We began with a nanobody modelled against a thioredoxin family protein from Ignavibacteria.

Target sequence: MYFNISSHQDYSKFISENKFAVVYFSSDDCNVCKVFRPKLAEFLEKNYPSFKLAYLNTEVLKEIAAQLNVFTIPTILFFIDGKEQIRKARFVNFLELHEELERIFNLV

Starting nanobody: QVQLVESGGGLVRTGGSLRLSCAASGSIVSIKRAKWYRQAPGLQREWIATIYRRGSVAYASSVEGRFTGSRENEETVYLYLNNLEPEDTAVYYCEVTVNDGYESYWGQGTQVTVSS

Predicted structure:
């Protein structure tokens, strides 16, 4: 299940209410983002269902993207307890992502 | 090599409780992560809880507050089902990864039936 972040309030609520949160930064004009979006959702549902996935359009929420130093799309930010833990931009290697997440989850 | 056995299912009335068990067996086996799923007739499999190596537990919103996961030891985890409702009727499955591996092992499932 995913959530669309369409306001600053949506963003703040999403990060504060979800211990394991993922924000996918994209835009309507990004064909690579559209192809990757379902792959990310499937990966998370299969391997890390405790993560809540949200989508953020950087052309709509430019200030949030800038504040988080998101300068390219697609970008994926992983938050645990409201703190950014993993940042992936443009091309994502799911094997590397899996290994990074496994190391984090071994500590919880 | 690694075998998983879910147990503890059964028939209970609405408002009742059950304790499900997921036990891993094999030489030198330690559960790294255990995920509980359930599948009701005609529905897709639903994730309900994850029990992590150090004992933290994450829950799906559908069961949070009613179900409690815990780690008994390195080989066994529990899922306590409280305030059961007919909608909780399903086969409950445990998926684990063990030691430092990434491979998943699944049990055969245990049936939970909640009557009115």
């Amino acid at each position: 299940m995913y959530f669309n972040i369409s306001s600053h309030q949506d963003y703040s609520k999403f990060i504060s209410e979800n211990k394991f949160a993922v924000v996918y930064f994209s835009s309507d004009d990004c064909n690579v983002c559209k192809v990757f979006r379902p792959k990310l959702a499937e990966f998370l549902e299969k391997n890390y269902p405790s993560f809540k996935l949200a989508y953020l359009n950087t052309e709509v929420l430019k200030e949030i993207a800038a504040q988080l130093n998101v300068f390219t799309i697609p970008t994926i930010l992983f938050f645990i307890d409201g703190k950014e833990q993993i940042r992936k931009a443009r091309f994502v290697n799911f094997l590397e992502l899996h290994e990074e997440l496994e190391r984090i989850f071994n500590l919880v | 090599q690694v075998q998983l056995v879910e147990s503890g299912g059964g028939l209970v009335r609405t408002g009742g409780s059950l304790r499900l068990s997921c036990a891993a067996s094999g030489s030198i086996v330690s559960i790294k992560r255990a995920k509980w799923y359930r599948q009701a007739p005609g529905l897709q499999r639903e994730w309900i809880a994850t029990i992590y190596r150090r004992g933290s537990v994450a829950y799906a919103s559908s069961v949070e507050g009613r179900f409690t996961g815990s780690r008994e030891n390195e080989e066994t985890v529990y899922l306590y089902l409280n305030n059961l409702e007919p909608e909780d009727t399903a086969v409950y499955y445990c998926e684990v990864t063990v030691n430092d591996g990434y491979e998943s092992y699944w049990g055969q499932g245990t049936q939970v039936t909640v009557s009115s």

Every structure and binding effect here was a computed estimate that would need confirming by experiment. Numbering ran sequentially along each chain, rather than by an antibody scheme.

The binder's CDR2 sat against the target's C-terminal end. Its Tyr52 rested on target Phe20, Phe105 and Val108, with binder Arg54 and Ser56 gathered around Val108. In CDR1, Lys32 and Arg33 formed salt bridges with helical Glu102 of the target, while Lys35 hydrogen-bonded to the backbone of target Asn47. Framework Trp47 covered target Pro49 and Ser50, and CDR3 Tyr102 lay on target Glu99 and Glu102.

Each candidate was built from the best design so far, the parent, and its mutations were kept only if it became the new parent.

## Candidate 1: position 54

The first mutation was p.Arg54Lys, in CDR2, where arginine lay against target Leu107 and Val108. Predicted affinity was similar to the parent's, so arginine stayed. Lysine kept that packing and added a backbone hydrogen bond with Val108, suggesting that either long, flexible, positive side chain could serve.

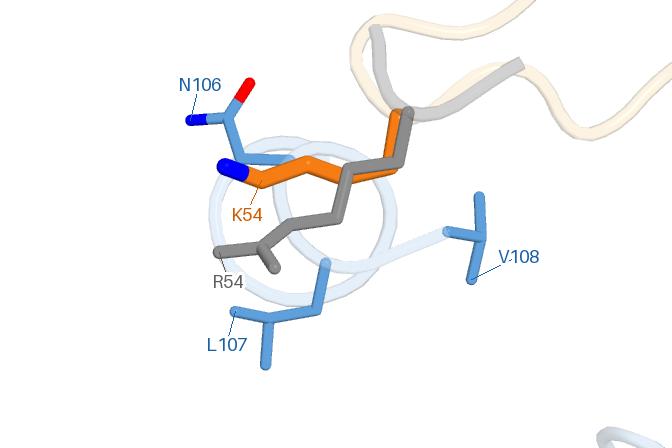
Binder p.Arg54Lys beside target Asn106, Leu107 and Val108, with the old side chain gray, the new one orange and target residues blue. The close-ups each come from a single predicted structure, whose polar contacts are dashed; only those that persist from model to model count as bonds in the text.

## Candidate 2: position 56

Next came p.Ser56Thr, also in CDR2. The serine had touched target Val108 and hydrogen-bonded to its backbone. With threonine, engagement was predicted to be enhanced, and this became the parent. Threonine packed against target Lys19 as well as Val108, although the hydrogen bonds disappeared from this model and binder Tyr102 left target Glu99. Its extra methyl group may have improved the fit.

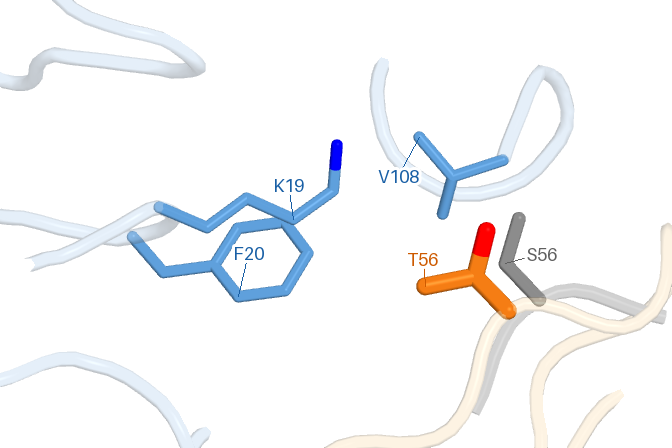
Binder p.Ser56Thr with target Lys19, Phe20 and Val108.

## Candidate 3: position 58

The mutation p.Ala58Glu replaced a small CDR2 residue resting on target Phe20. In silico, it lowered affinity sharply. No reliable binding arrangement emerged, plausibly because a larger, charged group was hard to accommodate against an aromatic ring.

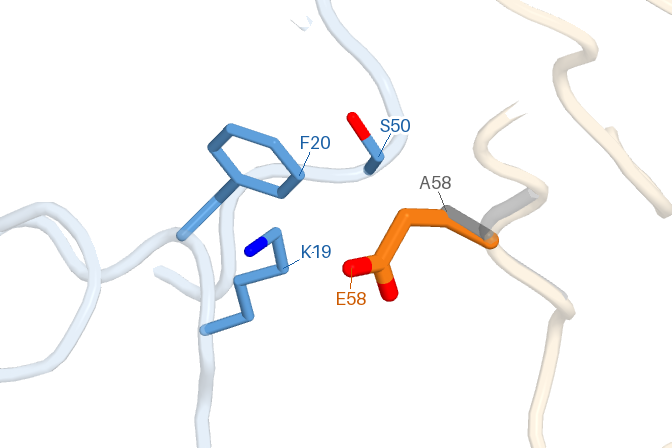
Binder p.Ala58Glu with target Lys19, Phe20 and Ser50.

## Candidate 4: position 52

With p.Tyr52Ser, the binder gave up the ring that touched target Phe20, Phe105 and Val108 and the hydroxyl that bonded to target Ser50. Applied to the parent, it strongly disfavored predicted binding. The complex could not be modelled with confidence; serine was probably too small and polar to cover this hydrophobic patch.

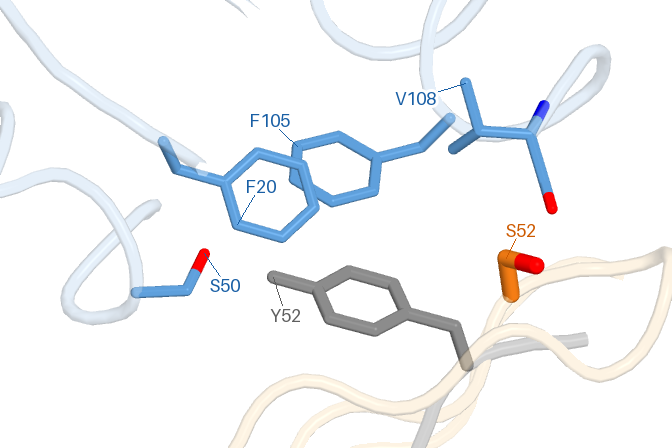
Binder p.Tyr52Ser with target Phe20, Ser50, Phe105 and Val108.

## Candidate 5: position 56

The mutation p.Thr56Gln lengthened the residue lying against target Lys19 and Val108. Benchmarked against the parent, it ranked lower for predicted binding. Glutamine retained only the Val108 contact, hinting that a compact, branched side chain fitted better.

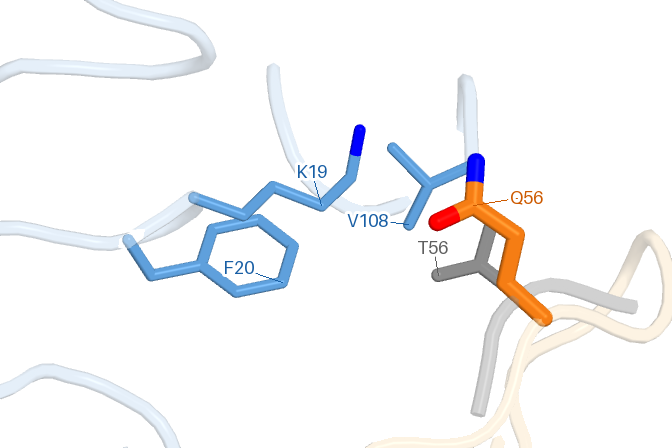
Binder p.Thr56Gln with target Lys19, Phe20 and Val108.

## Candidate 6: position 52

In p.Tyr52Phe, the ring over target Phe20, Phe105 and Val108 stayed, while the hydroxyl bonded to target Ser50 went. Its computed binding was judged better, making it the parent. Phenylalanine kept the hydrophobic contacts, and binder Arg33 now reached target Phe105. Perhaps the hydrogen bond had not repaid the cost of stripping water from the hydroxyl.

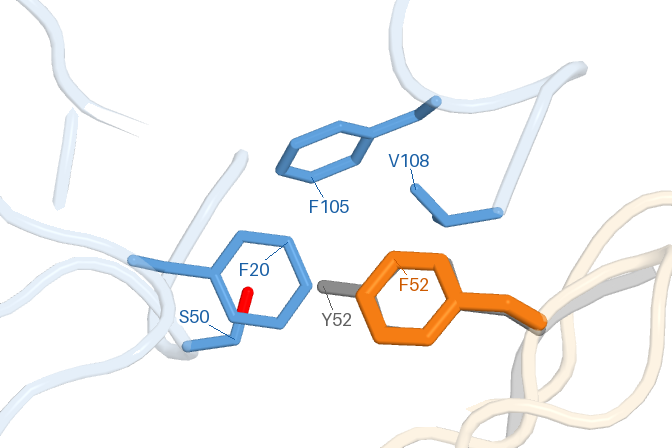
Binder p.Tyr52Phe with target Phe20, Ser50, Phe105 and Val108.

## Candidate 7: position 33

In CDR1, p.Arg33Tyr replaced an arginine that paired with target Glu102 and leaned on Phe105. Predicted affinity was lower than the parent's. Tyrosine touched and hydrogen-bonded to Glu102, but the salt bridge and Phe105 contact were gone, apparently a poor exchange in this setting.

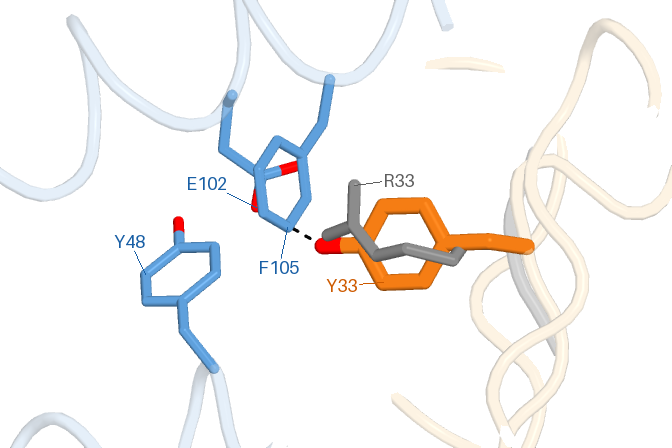
Binder p.Arg33Tyr with target Tyr48, Glu102 and Phe105.

## Candidate 8: positions 29, 33 and 97

This candidate combined p.Val29Ile and p.Arg33Tyr in CDR1 with p.Thr97Met in CDR3. Of the old residues, only arginine had steady contacts, with target Glu102 and Phe105. Engagement was expected to be impaired. Tyrosine again bonded to Glu102 without reaching Phe105, methionine only grazed Glu102, and isoleucine made no lasting contact. Binder Tyr102 also left target His98. The added mutations seemingly did not rescue the tyrosine.

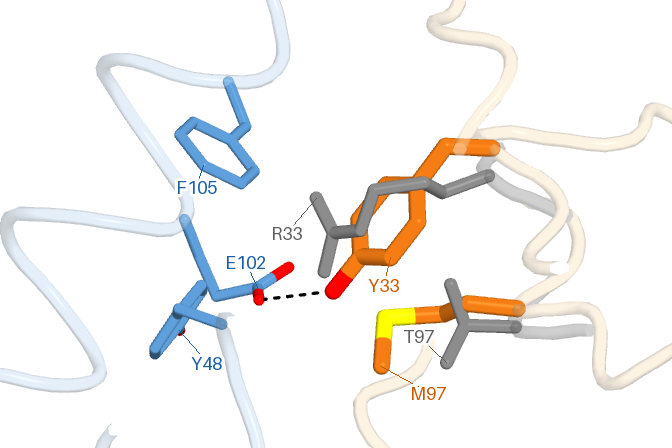
Binder p.Arg33Tyr and p.Thr97Met with target Tyr48, Glu102 and Phe105.

## Candidate 9: positions 32, 52 and 56

Here p.Lys32His, p.Phe52Met and p.Thr56Gln came together. Lysine had paired with target Glu102, phenylalanine had covered Phe20, Phe105 and Val108, and threonine had touched Lys19, Phe20 and Val108. In silico, affinity fell steeply. Methionine kept the same neighbors, while histidine and glutamine hydrogen-bonded to target Asn106 and Lys19, respectively. Losing the salt bridge and threonine's packing may both have mattered, but the effects could not be separated.

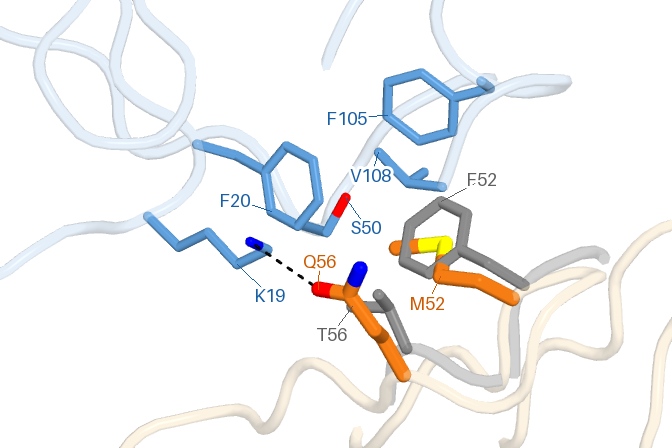
Binder p.Phe52Met and p.Thr56Gln with target Lys19, Phe20, Ser50, Phe105 and Val108.

## Candidate 10: positions 50, 52 and 58

CDR2 received p.Thr50Ser, p.Phe52Tyr and p.Ala58Ile. Threonine had brushed target Ser50, phenylalanine had covered the hydrophobic patch, and alanine had touched target Phe20. Together they strongly disfavored predicted binding. The binder shifted: tyrosine moved to target Glu102, Phe105 and Asn106, isoleucine lay on target Phe20, Tyr48, Ser50 and Phe105, and the new serine had no steady partner. Binder Lys32 lost its salt bridge and Lys35 its backbone bond, which the new contacts apparently could not replace.

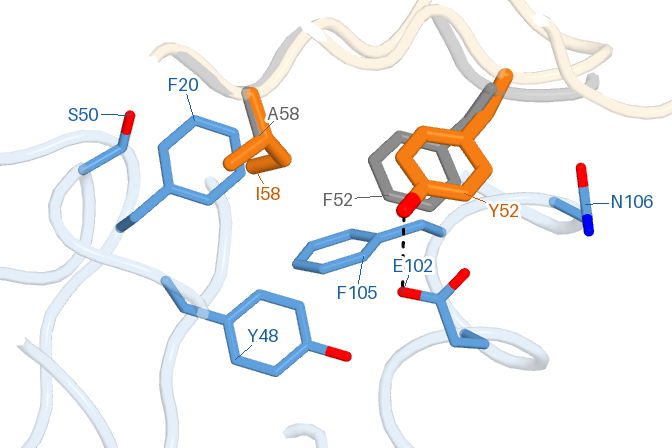
Binder p.Phe52Tyr and p.Ala58Ile with target Phe20, Tyr48, Ser50, Glu102, Phe105 and Asn106, the old binder laid onto the new pose.

## Candidate 11: positions 52, 59 and 102

The next set was p.Phe52Tyr, p.Tyr59Phe and p.Tyr102Lys. Binder Phe52 had sat on the patch, Tyr59 had skimmed target Lys52, and Tyr102 had rested on target His98 and Glu102. The variant ranked far below the parent for predicted binding. The hydrogen bond to target Ser50 returned, binder Phe59 remained peripheral, and the new lysine paired with target Glu99, while binder Arg33 left target Phe105. A new salt bridge thus guaranteed nothing, though no single mutation could be blamed.

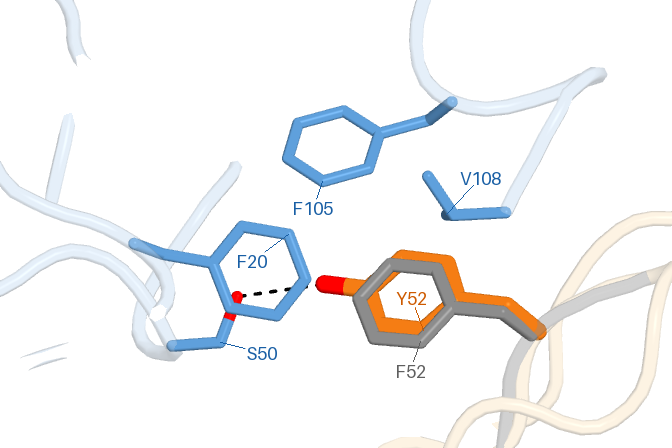
Binder p.Phe52Tyr with target Phe20, Ser50, Phe105 and Val108.

## Candidate 12: position 52

On its own, p.Phe52Met put a flexible chain in place of the ring on target Phe20, Phe105 and Val108. Its computed binding was judged worse. Methionine touched the same residues, though binder Tyr102 lost target His98. A flat, rigid ring probably matched the target's phenylalanines better.

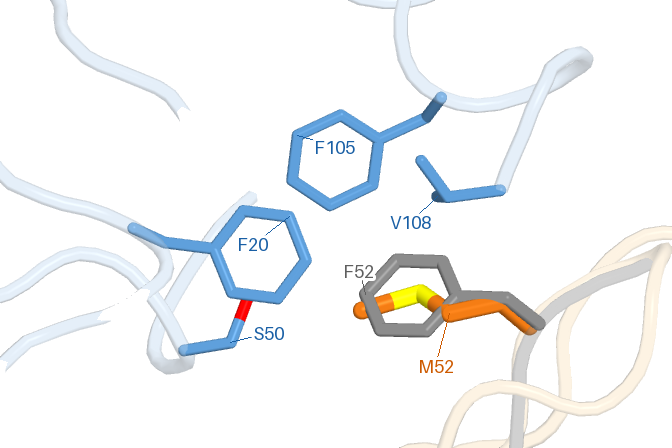
Binder p.Phe52Met with target Phe20, Ser50, Phe105 and Val108.

## Candidate 13: positions 33, 34 and 97

This candidate joined p.Arg33Tyr, p.Ala34Thr and p.Thr97Met. Arginine had engaged target Glu102 and Phe105; the others had no steady contacts. Predicted affinity was higher, and all were carried into the new parent.

Tyrosine now bonded to Glu102 and packed on both Glu102 and Phe105. Binder Lys32 gained hydrogen bonds to target Asn106 and the Glu102 backbone, although binder Lys35 left target Pro49 and binder Tyr102 left Glu102. Neither Thr34 nor Met97 of the binder touched the target steadily. Threonine may have helped seat CDR1, but candidate 8 also differed at position 29, so the credit belonged to the combination.

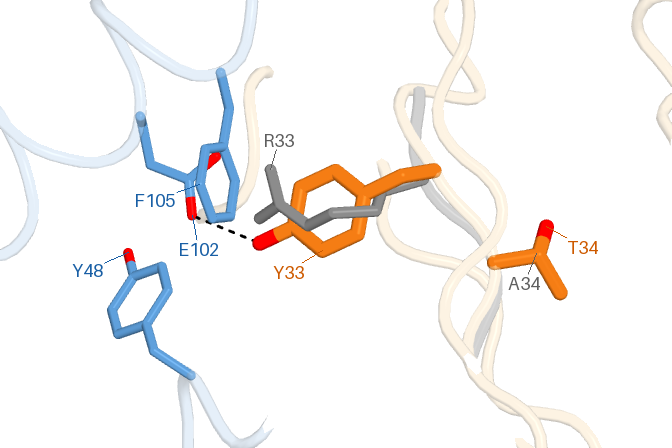
Binder p.Arg33Tyr and p.Ala34Thr with target Tyr48, Glu102 and Phe105.

## Candidate 14: position 54

The mutation p.Arg54Tyr replaced an arginine that now lay along target Leu107 and Val108 and bonded to the backbones of Asn106 and Val108. Engagement was predicted to be severely impaired, and no trustworthy pose was found. Unlike lysine, a stiff, neutral ring may have been unable to follow the target's chain end or complement its terminal negative charge.

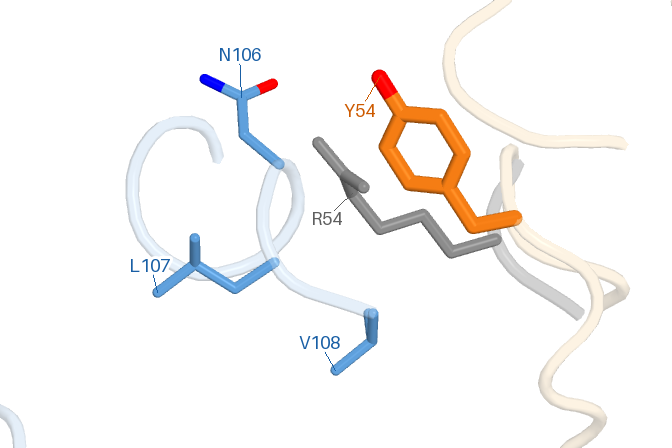
Binder p.Arg54Tyr, laid onto the earlier design's pose, with target Asn106, Leu107 and Val108.

## Candidate 15: position 33

With p.Tyr33Val, a short side chain replaced the ring that bonded to target Glu102 and touched Phe105. In silico, affinity dropped greatly. Valine made no steady contact, and binder Lys32 lost its recently gained hydrogen bonds, although binder Tyr102 returned to target Glu102. The position seemed to need reach and a polar tip.

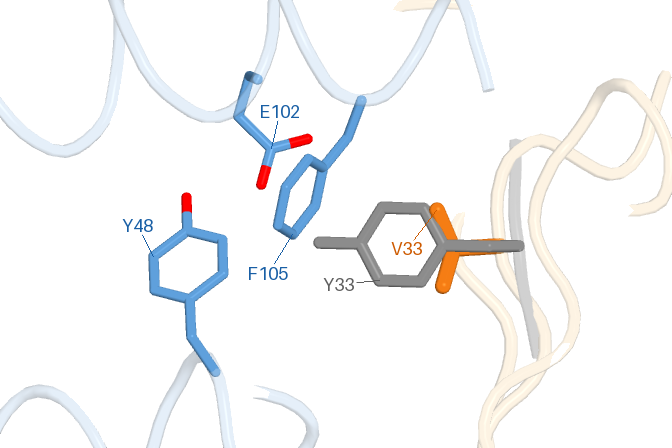
Binder p.Tyr33Val with target Tyr48, Glu102 and Phe105.

## Candidate 16: position 52

The reversion p.Phe52Tyr restored a hydroxyl to the ring over target Phe20, Phe105 and Val108. Applied to this parent, it disfavored predicted binding. The bond to target Ser50 reappeared and binder Lys32 gained contact with target Phe105, so the contacts alone did not explain the decline. As in candidate 6, burying the hydroxyl may have been costly.

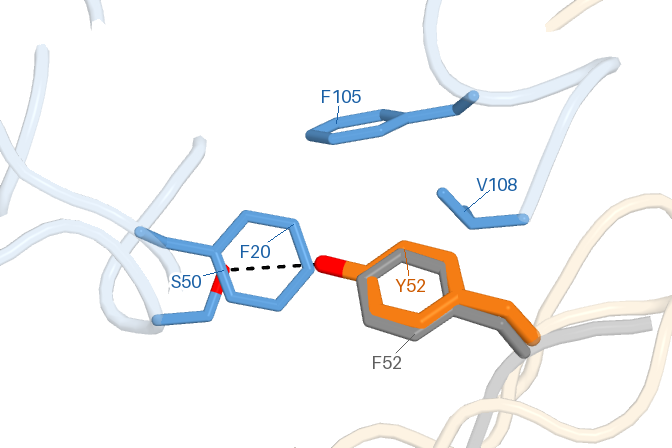
Binder p.Phe52Tyr with target Phe20, Ser50, Phe105 and Val108.

## Candidate 17: position 52

The mutation p.Phe52Leu offered the same patch a branched aliphatic group in place of the ring. It ranked much lower than the parent for predicted binding. Leucine still reached target Phe20, Phe105 and Val108, but binder Arg54 lost its backbone bond with Val108. As with methionine, hydrophobicity without aromatic shape seemed insufficient.

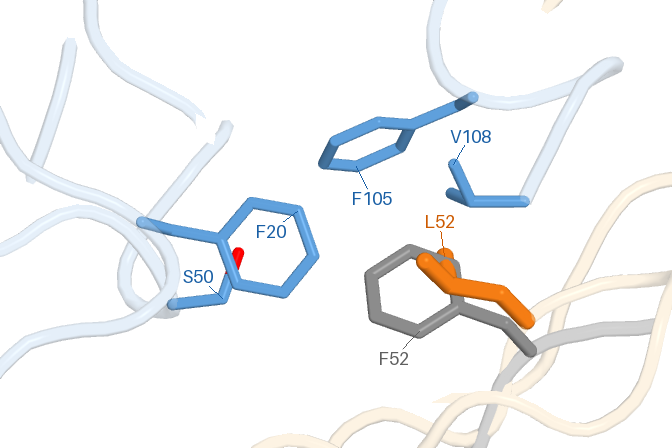
Binder p.Phe52Leu with target Phe20, Ser50, Phe105 and Val108.

## Candidate 18: positions 35, 58 and 101

Here p.Lys35Ser, p.Ala58Ile and p.Gly101Tyr were combined. Lysine had bonded to the backbone of target Asn47, alanine had touched target Phe20 and Ser50, and glycine's backbone had bonded to target His98. Computed binding was judged far worse, with no dependable model of the complex. A lost hydrogen bond or crowding at either small residue could have been responsible.

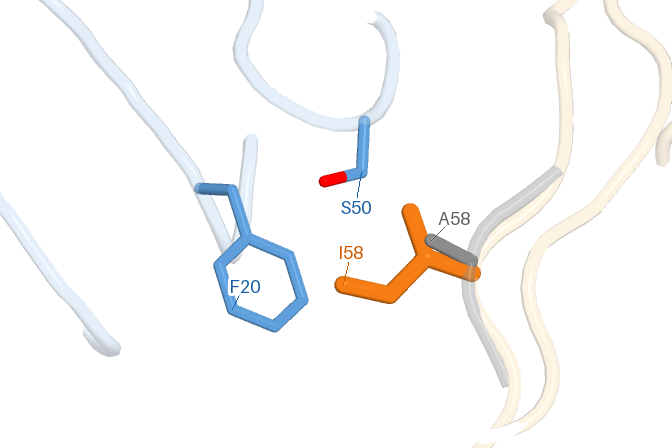
Binder p.Ala58Ile, laid onto the earlier design's pose, with target Phe20 and Ser50.

## Candidate 19: position 50

The mutation p.Thr50Ser removed a methyl group from a CDR2 residue that only brushed target Ser50. Predicted affinity was far lower than the parent's. Serine's contact was similarly faint, which left the size of the drop unexplained. Elsewhere, binder Lys35 and Tyr102 regained packing, but Lys32 lost its hydrogen bonds to target Asn106 and the Glu102 backbone. Threonine may have supported the binding loops indirectly.

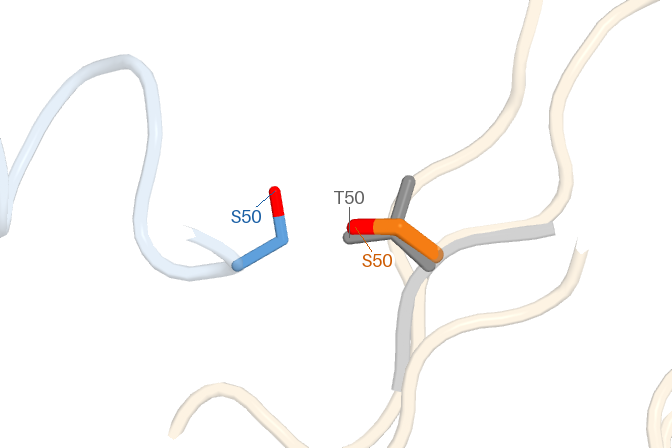
Binder p.Thr50Ser with target Ser50.

## What the predictions favored

The best design was candidate 13, carrying p.Arg33Tyr, p.Ala34Thr, p.Tyr52Phe, p.Ser56Thr and p.Thr97Met. Its predicted binding was far better than the start's, and its interface was modelled confidently.

Final nanobody: QVQLVESGGGLVRTGGSLRLSCAASGSIVSIKYTKWYRQAPGLQREWIATIFRRGTVAYASSVEGRFTGSRENEETVYLYLNNLEPEDTAVYYCEVMVNDGYESYWGQGTQVTVSS

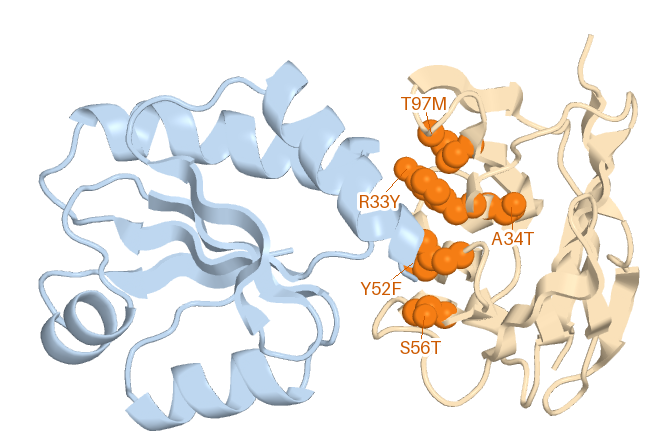
The whole final complex, with the target pale blue, the binder pale orange and side chains that differ from the start as orange spheres.

Against the target's Phe20, Phe105 and Val108 patch, the predictions favored phenylalanine at binder position 52, flanked by compact Thr56 and small Ala58. Along the target's tail, they favored a long, positive residue at binder position 54. At target Glu102, they favored binder Lys32 beside Tyr33, the latter only when accompanied by Thr34 and Met97. Binder Lys35, Trp47, Gly101 and Tyr102 completed the interface, though none was varied alone.

The predictions argued against a hydroxyl or a non-aromatic side chain at binder position 52, valine at 33, tyrosine at 54, glutamine at 56 and glutamate at 58. They also favored keeping binder Thr50, despite its slight contact with the target.